# Changing a minibinder against RelE, one residue at a time

The binder covers a mostly helical surface of the addiction module toxin RelE from the Patescibacteria group. Aromatic side chains lie among charged and polar ones here, and a short loop offers backbone groups for hydrogen bonding.

Target sequence: MQYVFKGNSVKEFSKLHKKAQSQIKQKLDFYMSAQSPLDFAEHLTDFELGEYRFRIGDYRVAFDVENNTVKILKVGHRKDVYK

Starting design, a 94-residue minibinder: SELDRKIDKFANVLRKMIPVASDPNVDKEEIERLVRIGINNLANMVLDFAKSVGSKAVVEIIISRLREKFEKEGNPLGLSFVDRLYEVVLKKMQ

Structure prediction before any mutation:
């Protein structure tokens, strides 16, 4: 399974410190190597920015799944995304 | 061969798990959760391959080859993951 950054998430990701970018990519690469990457995710019912979310340390990665591809819609620190 | 390619794929999954499990900024309970999910997923991949080739015995070959790779690399965390993988695979085969 592959992942792509879409829309504003490209800019959001690029604004993160290099260590945070590396941590997020490391976890995403691991999750996408699994048979079922969604086993690592939370299903969102009340969050408008996506169907699913990965929690990566203090960061949150919201996404939809379309055509066997994780489409990342929002990336940020939990303080920014949660609030 | 197909077996060699699958063993390389399985080894690469384990290699990606090592830095995740070694991250000092993540608490031990979260690391264990991620490792458990990762090992369970990899066990299913191994069993799906064993089913596709019609051989339960291929599991022993896969595990032996994975241990050999991580022994040569001098990677004790990788070896412990291979042992956990084997335990989960055996449990699923019961």
């Amino acid at each position: 399974m592959q992942y792509v950054f879409k829309g504003n998430s490209v800019k959001e990701f690029s604004k993160l410190h290099k260590k945070a970018q590396s941590q997020i990519k490391q976890k995403l690469d691991f999750y996408m190597s699994a048979q079922s990457p969604l086993d690592f995710a939370e299903h969102l019912t009340d969050f408008e920015l996506g169907e699913y979310r990965f929690r990566i340390g203090d960061y949150r990665v919201a996404f939809d799944v379309e055509n066997n591809t994780v489409k990342i819609l929002k990336v940020g620190h939990r303080k920014d995304v949660y609030k | 061969s197909e077996l060699d390619r699958k063993i390389d794929k399985f080894a690469n999954v384990l290699r990606k798990m090592i830095p995740v499990a070694s991250d000092p900024n993540v608490d031990k309970e979260e690391i264990e959760r991620l490792v458990r999910i990762g090992i369970n997923n990899l066990a299913n991949m191994v069993l799906d391959f064993a089913k596709s080739v019609g051989s339960k015995a291929v599991v022993e070959i896969i595990i032996s080859r994975l241990r050999e790779k991580f022994e040569k690399e001098g990677n004790p965390l990788g070896l412990s993951f291979v042992d956990r993988l084997y335990e989960v695979v055996l449990k699923k085969m019961q």

Two binder helices meet this surface. The first lays K16, M17 and V20 against target F30, while the second sets L34 and I37 against target F40 and runs past the target's A34–S36 loop. Nothing here has been assayed: all structures and effects on binding are computed predictions. Below, target residues are marked as such, and all others belong to the binder.

## 1. N41Y

N41, in the second helix, rests against target A34 and hydrogen-bonds to target D39 and the backbone of target Q35 and S36. The predicted verdict on N41Y is strongly detrimental. The variant has no reliable placement on the target, probably because a tyrosine ring cannot fit where the small amide makes its bonds. N41 stays.

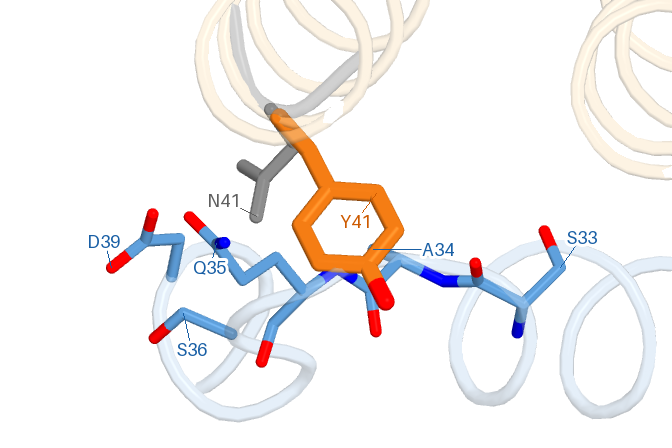
N41Y overlaid on the earlier pose near target S33–S36 and D39, with the old side chain gray, the new one orange and target residues blue. Each close-up shows one of several predicted models, with close polar atoms joined by dashes; a bond that most other predictions lack is treated as absent in the text.

## 2. E30L

E30, in the second helix, only grazes target R55. The modelled consequence of E30L for complex formation is a large loss. No convincing bound arrangement emerges. Leucine may remove a useful attraction to the arginine, though so light a contact hardly explains the size of the effect.

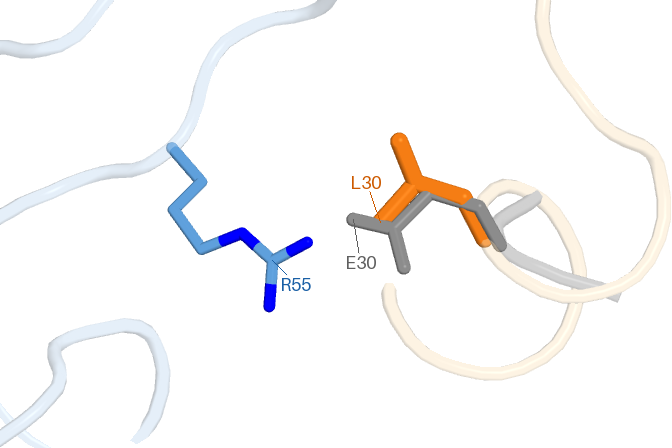
E30L overlaid on the earlier pose, beside target R55.

## 3. V20A

V20, in the first helix, sits against target K27 and F30. With V20A, predicted binding goes down sharply. The complex becomes uncertain, plausibly because alanine lacks the two methyl groups that cover the aromatic ring and the lysine's hydrocarbon stem.

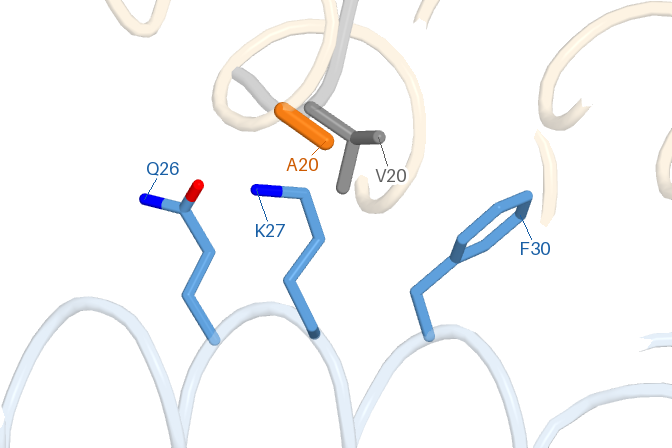
V20A overlaid on the earlier pose, with target Q26, K27 and F30.

## 4. E30D

This change shortens the second-helix acid that brushes target R55 by one carbon. The computed verdict is heavily unfavorable, and the binder finds no dependable position. Since aspartate and leucine both fail, negative charge alone seems insufficient. Glutamate may combine charge, reach and helix preference in a way that neither does.

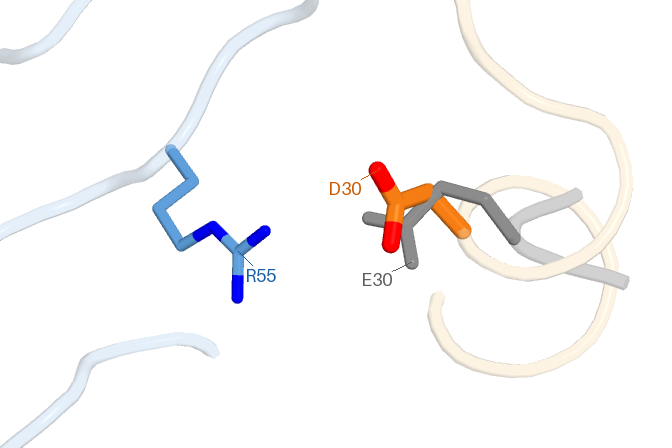
E30D overlaid on the earlier pose, next to target R55.

## 5. G38S

G38, in the second helix, lies just within reach of target F30 and F40. For complex formation, G38S means a large predicted loss, with no trustworthy contacts to read. Having no side chain may be what lets the helix approach the two rings closely.

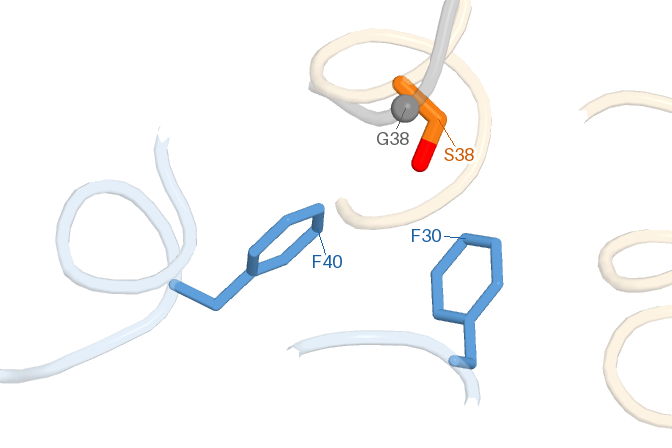
G38S with target F30 and F40.

## 6. N25D

N25 sits in the loop between the two helices and has no lasting contact with the target. With N25D, predicted binding goes up. D25 forms a salt bridge with target K19. The likely benefit is a complementary charge added with almost no change in shape. N25D is carried forward into the best design so far.

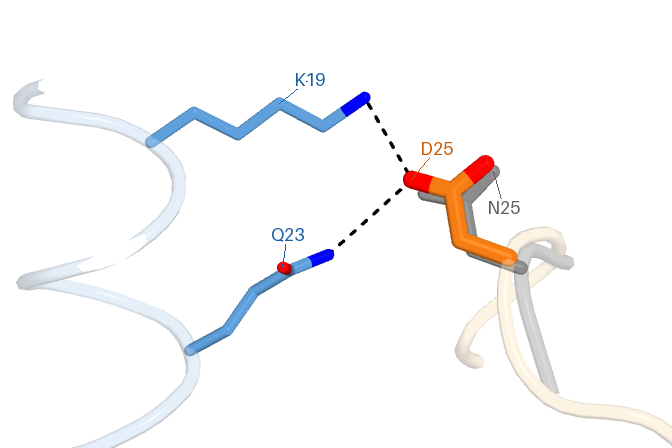
N25D with target K19 and Q23.

## 7. N41S

Serine puts a shorter polar group in place of N41, which bonds to the target's loop backbone and target D39. The modelled verdict is severely detrimental, and the bound position is unresolved. A lone hydroxyl probably cannot span the partners that the amide reaches.

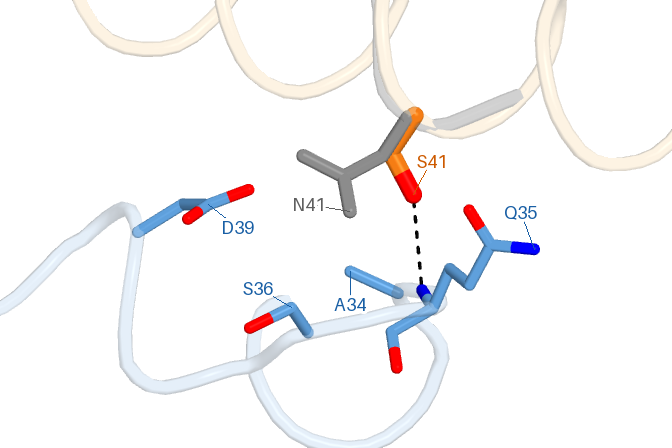
N41S with target A34, Q35, S36 and D39.

## 8. K16L

In the best design so far, K16 in the first helix leans on target F30 and S33. The expected consequence of K16L for the complex is a gain. L16 lies against target D29 and F30, while the bridge from D25 to target K19 drops out. Leucine plausibly gives the aromatic ring a better nonpolar partner than a flexible, charged lysine does. K16L is kept alongside N25D.

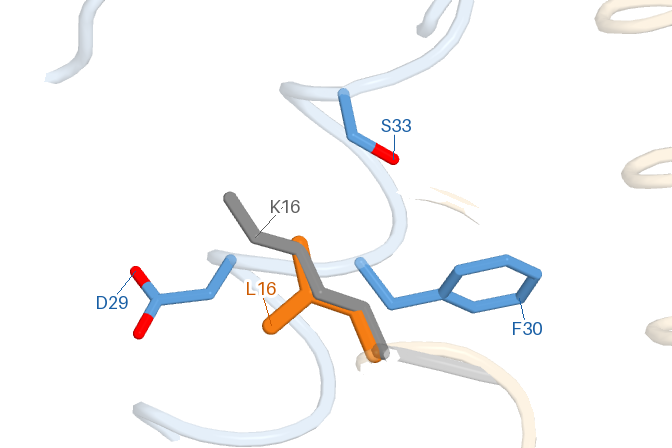
K16L with target D29, F30 and S33.

## 9. V13L

V13, in the first helix, touches target S33. With V13L, modelled binding falls steeply. L13 still meets target S33, but L16 loses its contact with target D29. The longer side chain may disturb the packing one turn away, although this small shift does not fully explain the drop.

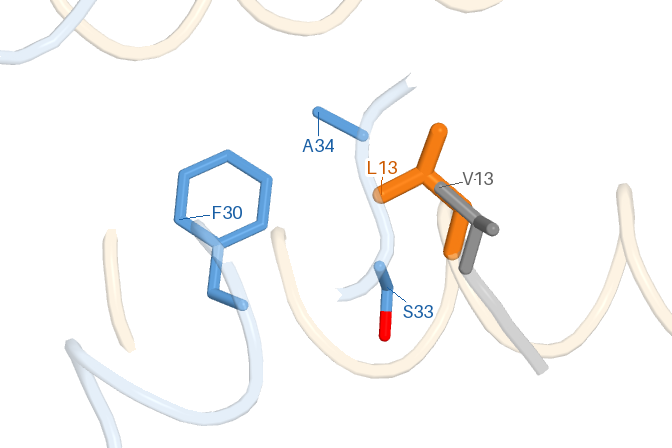
V13L with target F30, S33 and A34.

## 10. L34P

L34, in the second helix, nestles among target K27, Y31 and F40. The prediction judges L34P highly detrimental and yields no well-defined complex. Proline removes much of the nonpolar surface and lacks the backbone NH that a helix needs, so both packing and helix shape probably suffer.

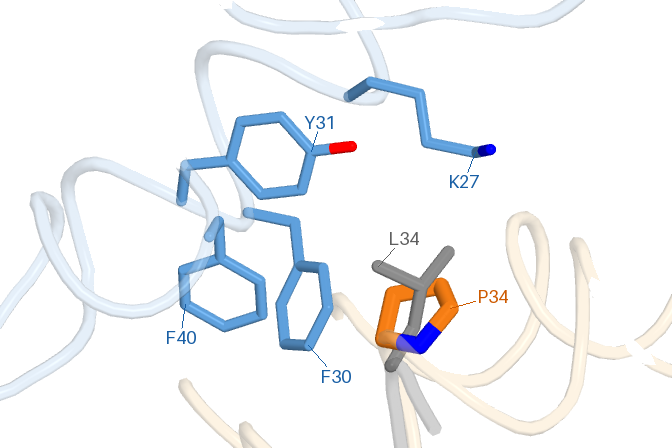
L34P with target K27, F30, Y31 and F40.

## 11. P19Y

P19, in the first helix, rests on target Q26. The computed effect of P19Y on complex formation is a large loss. Y19 still touches target Q26, and D25 regains its bridge to target K19, so the contacts do not explain the result. Proline may set a local shape that tyrosine cannot maintain.

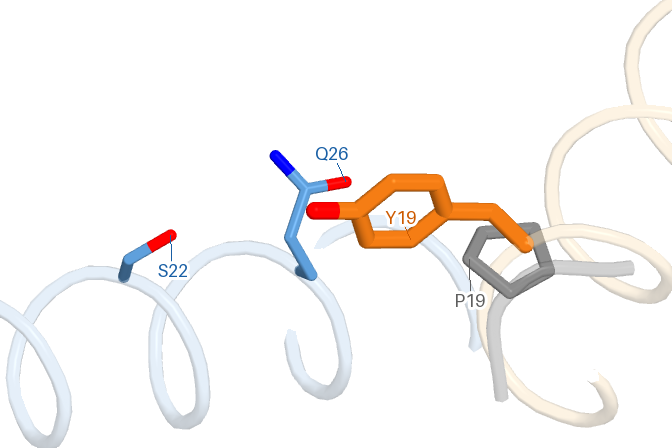
P19Y with target S22 and Q26.

## 12. N41Q

Glutamine keeps the amide that N41 presents to the target's loop and target D39, but places it one carbon farther out. Predicted binding drops a long way, and the variant cannot be placed with confidence. With tyrosine, serine and glutamine all failing, the site appears to need both the amide and asparagine's length.

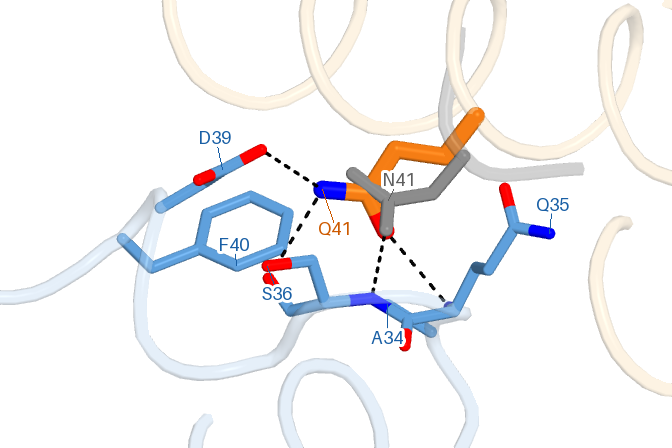
N41Q with target A34–S36, D39 and F40.

## 13. D48Y

D48, in the second helix, hydrogen-bonds to target Q35. The predicted verdict on D48Y is detrimental. Y48 makes no consistent contact with the target, though the bridge from D25 to target K19 reappears. The lost hydrogen bond is the likely cost, a smaller one than that of changing N41. D48 stays.

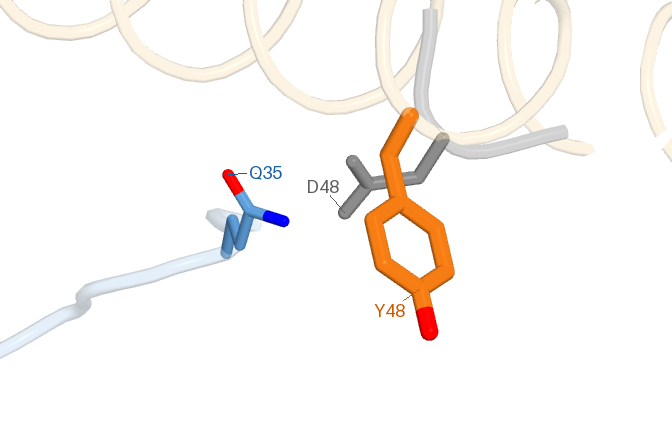
D48Y with target Q35.

## 14. V26E

V26, in the binder's loop, makes only glancing contact with target K27. For complex formation, V26E brings a predicted gain. E26 forms a salt bridge with target K27 and a hydrogen bond to the backbone of target G57. Nearby, D23 gains a hydrogen bond to target Q23, and D25 bridges to target K19 again. Glutamate may anchor the loop so that its neighbors also meet their partners. V26E joins N25D and K16L in the best design so far.

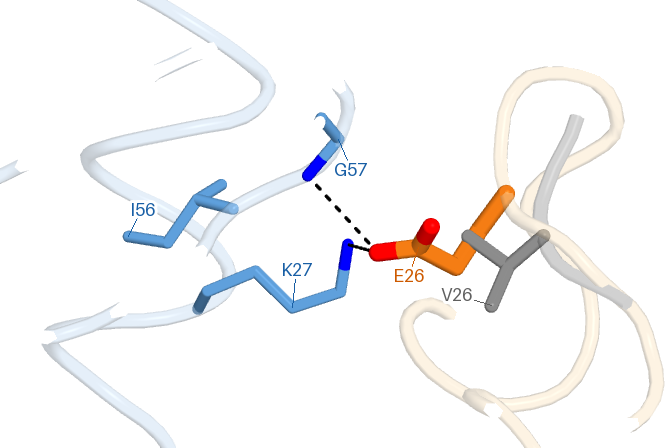
V26E with target K27, I56 and G57.

## 15. E26P

Proline replaces the loop glutamate that links target K27 and G57. Binding is predicted to go down. P26 has no stable partner on the target, and D25 loses its bridge to target K19. A close approach between the positive charges of R33 and target R55 also disappears, but any relief seems too small to repay the lost bonds. E26 stays.

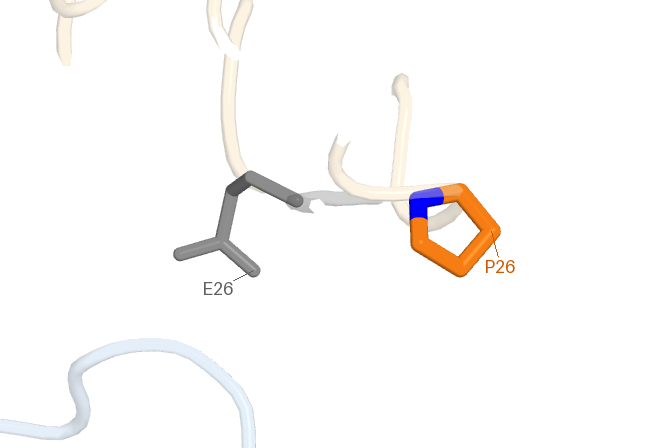
E26P, with the earlier binder overlaid on the variant's pose.

## 16. G38I

Isoleucine adds a branched, nonpolar side chain where G38 in the second helix skims target F30 and F40. The computed verdict is strongly detrimental, with no credible docked arrangement. Since small, polar serine fails too, lack of room is a likelier cause than polarity.

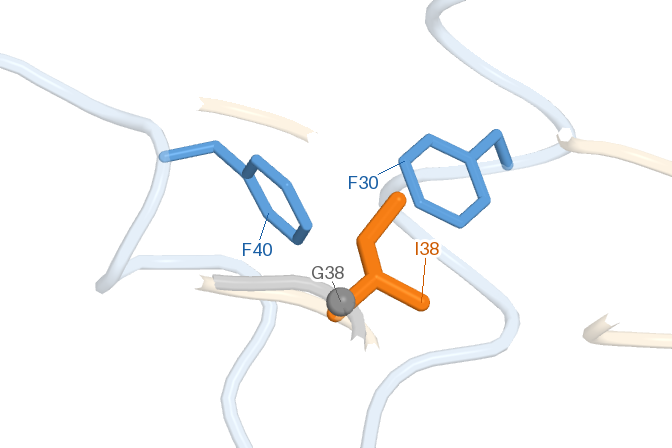
G38I overlaid on the earlier pose, with target F30 and F40.

## 17. V20S

In the best design so far, V20 in the first helix contacts target Q26, K27 and F30. The expected consequence of V20S is a major loss in complex formation. The binder's position becomes uncertain. Like alanine, serine probably leaves the space underfilled, and it also brings a hydroxyl into nonpolar packing.

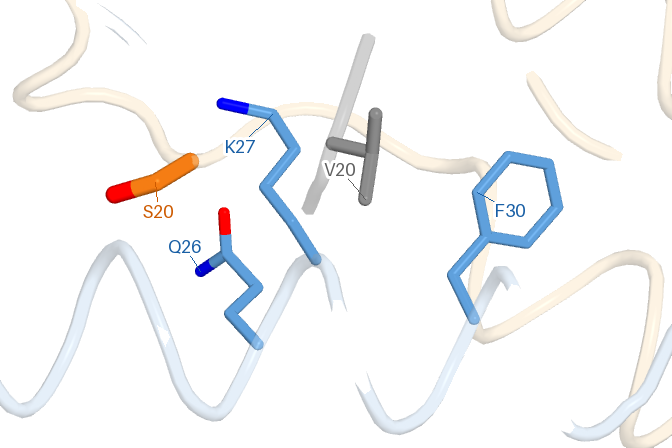
V20S overlaid on the earlier pose, with target Q26, K27 and F30.

## 18. E26R

This change reverses the charge of the loop residue paired with target K27 and the backbone of target G57. Modelled binding goes down sharply, leaving no reliable complex. Arginine probably repels the lysine, which would explain why it costs more than uncharged proline does.

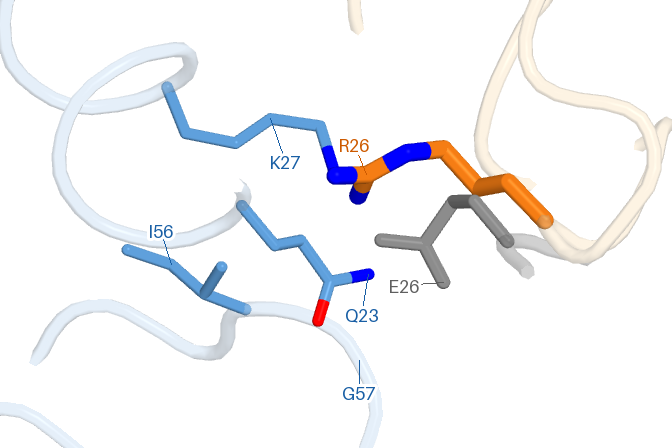
E26R overlaid on the earlier pose, with target Q23, K27, I56 and G57.

## 19. V20R

Arginine brings a long, charged side chain to the first-helix site where V20 meets target Q26, K27 and F30. The predicted verdict is severely detrimental, and no clear binding position remains. Crowding and repulsion from target K27 are both plausible. Together with alanine and serine, this points to a site suited to valine's size and nonpolar character.

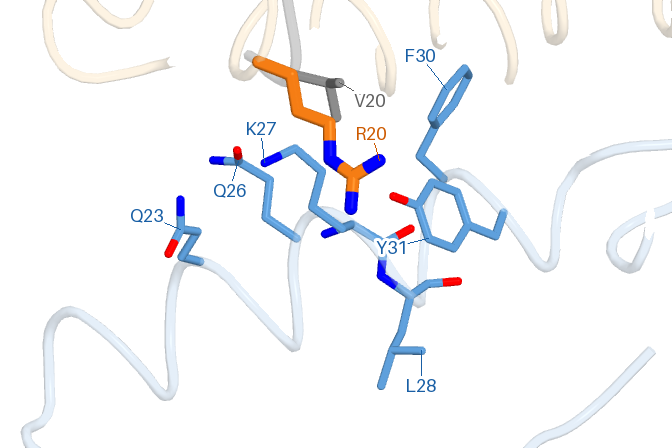
V20R overlaid on the earlier pose, with target residues including Q26, K27, F30 and Y31.

## The final design

The best design overall is variant 14, which carries K16L, N25D and V26E. It is predicted to bind far better than the starting design, and its interface is modelled with confidence.

Final sequence: SELDRKIDKFANVLRLMIPVASDPDEDKEEIERLVRIGINNLANMVLDFAKSVGSKAVVEIIISRLREKFEKEGNPLGLSFVDRLYEVVLKKMQ

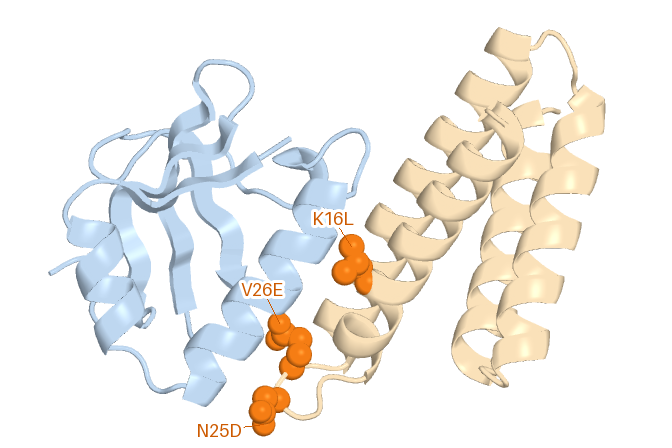
The whole final complex, with the target pale blue, the binder pale orange and the side chains of L16, D25 and E26 as orange spheres.

## What this target wants from a binder

The predictions favor a closely fitted nonpolar center. L16, M17 and V20 cover target F30, L34 meets target Y31 and F40, and I37 adds to the packing on target F40. Leucine is preferred to lysine at position 16, valine to every alternative tried at 20, and glycine to both side chains tried at 38. M17 and I37 are never varied, so their roles rest on modelled contacts alone.

Around that center, the predictions favor polar groups with the appropriate reach: asparagine at 41 for the target's loop backbone and target D39, and aspartate at 48 for target Q35. They also favor an acidic binder loop, with D23 and E26 facing target K27 and D25 facing target K19. The D25 bridge comes and goes, and appears in some poorer variants too, so a single contact is a weak guide to the whole design.

The changes to avoid, by these predictions, are resizing N41, putting a small or charged residue at 20, adding a side chain at 38, placing proline at 26 or 34, and bringing positive charge to 26. V13, P19 and E30 are also best retained, since the replacements tried cost far more than their modest contacts would suggest.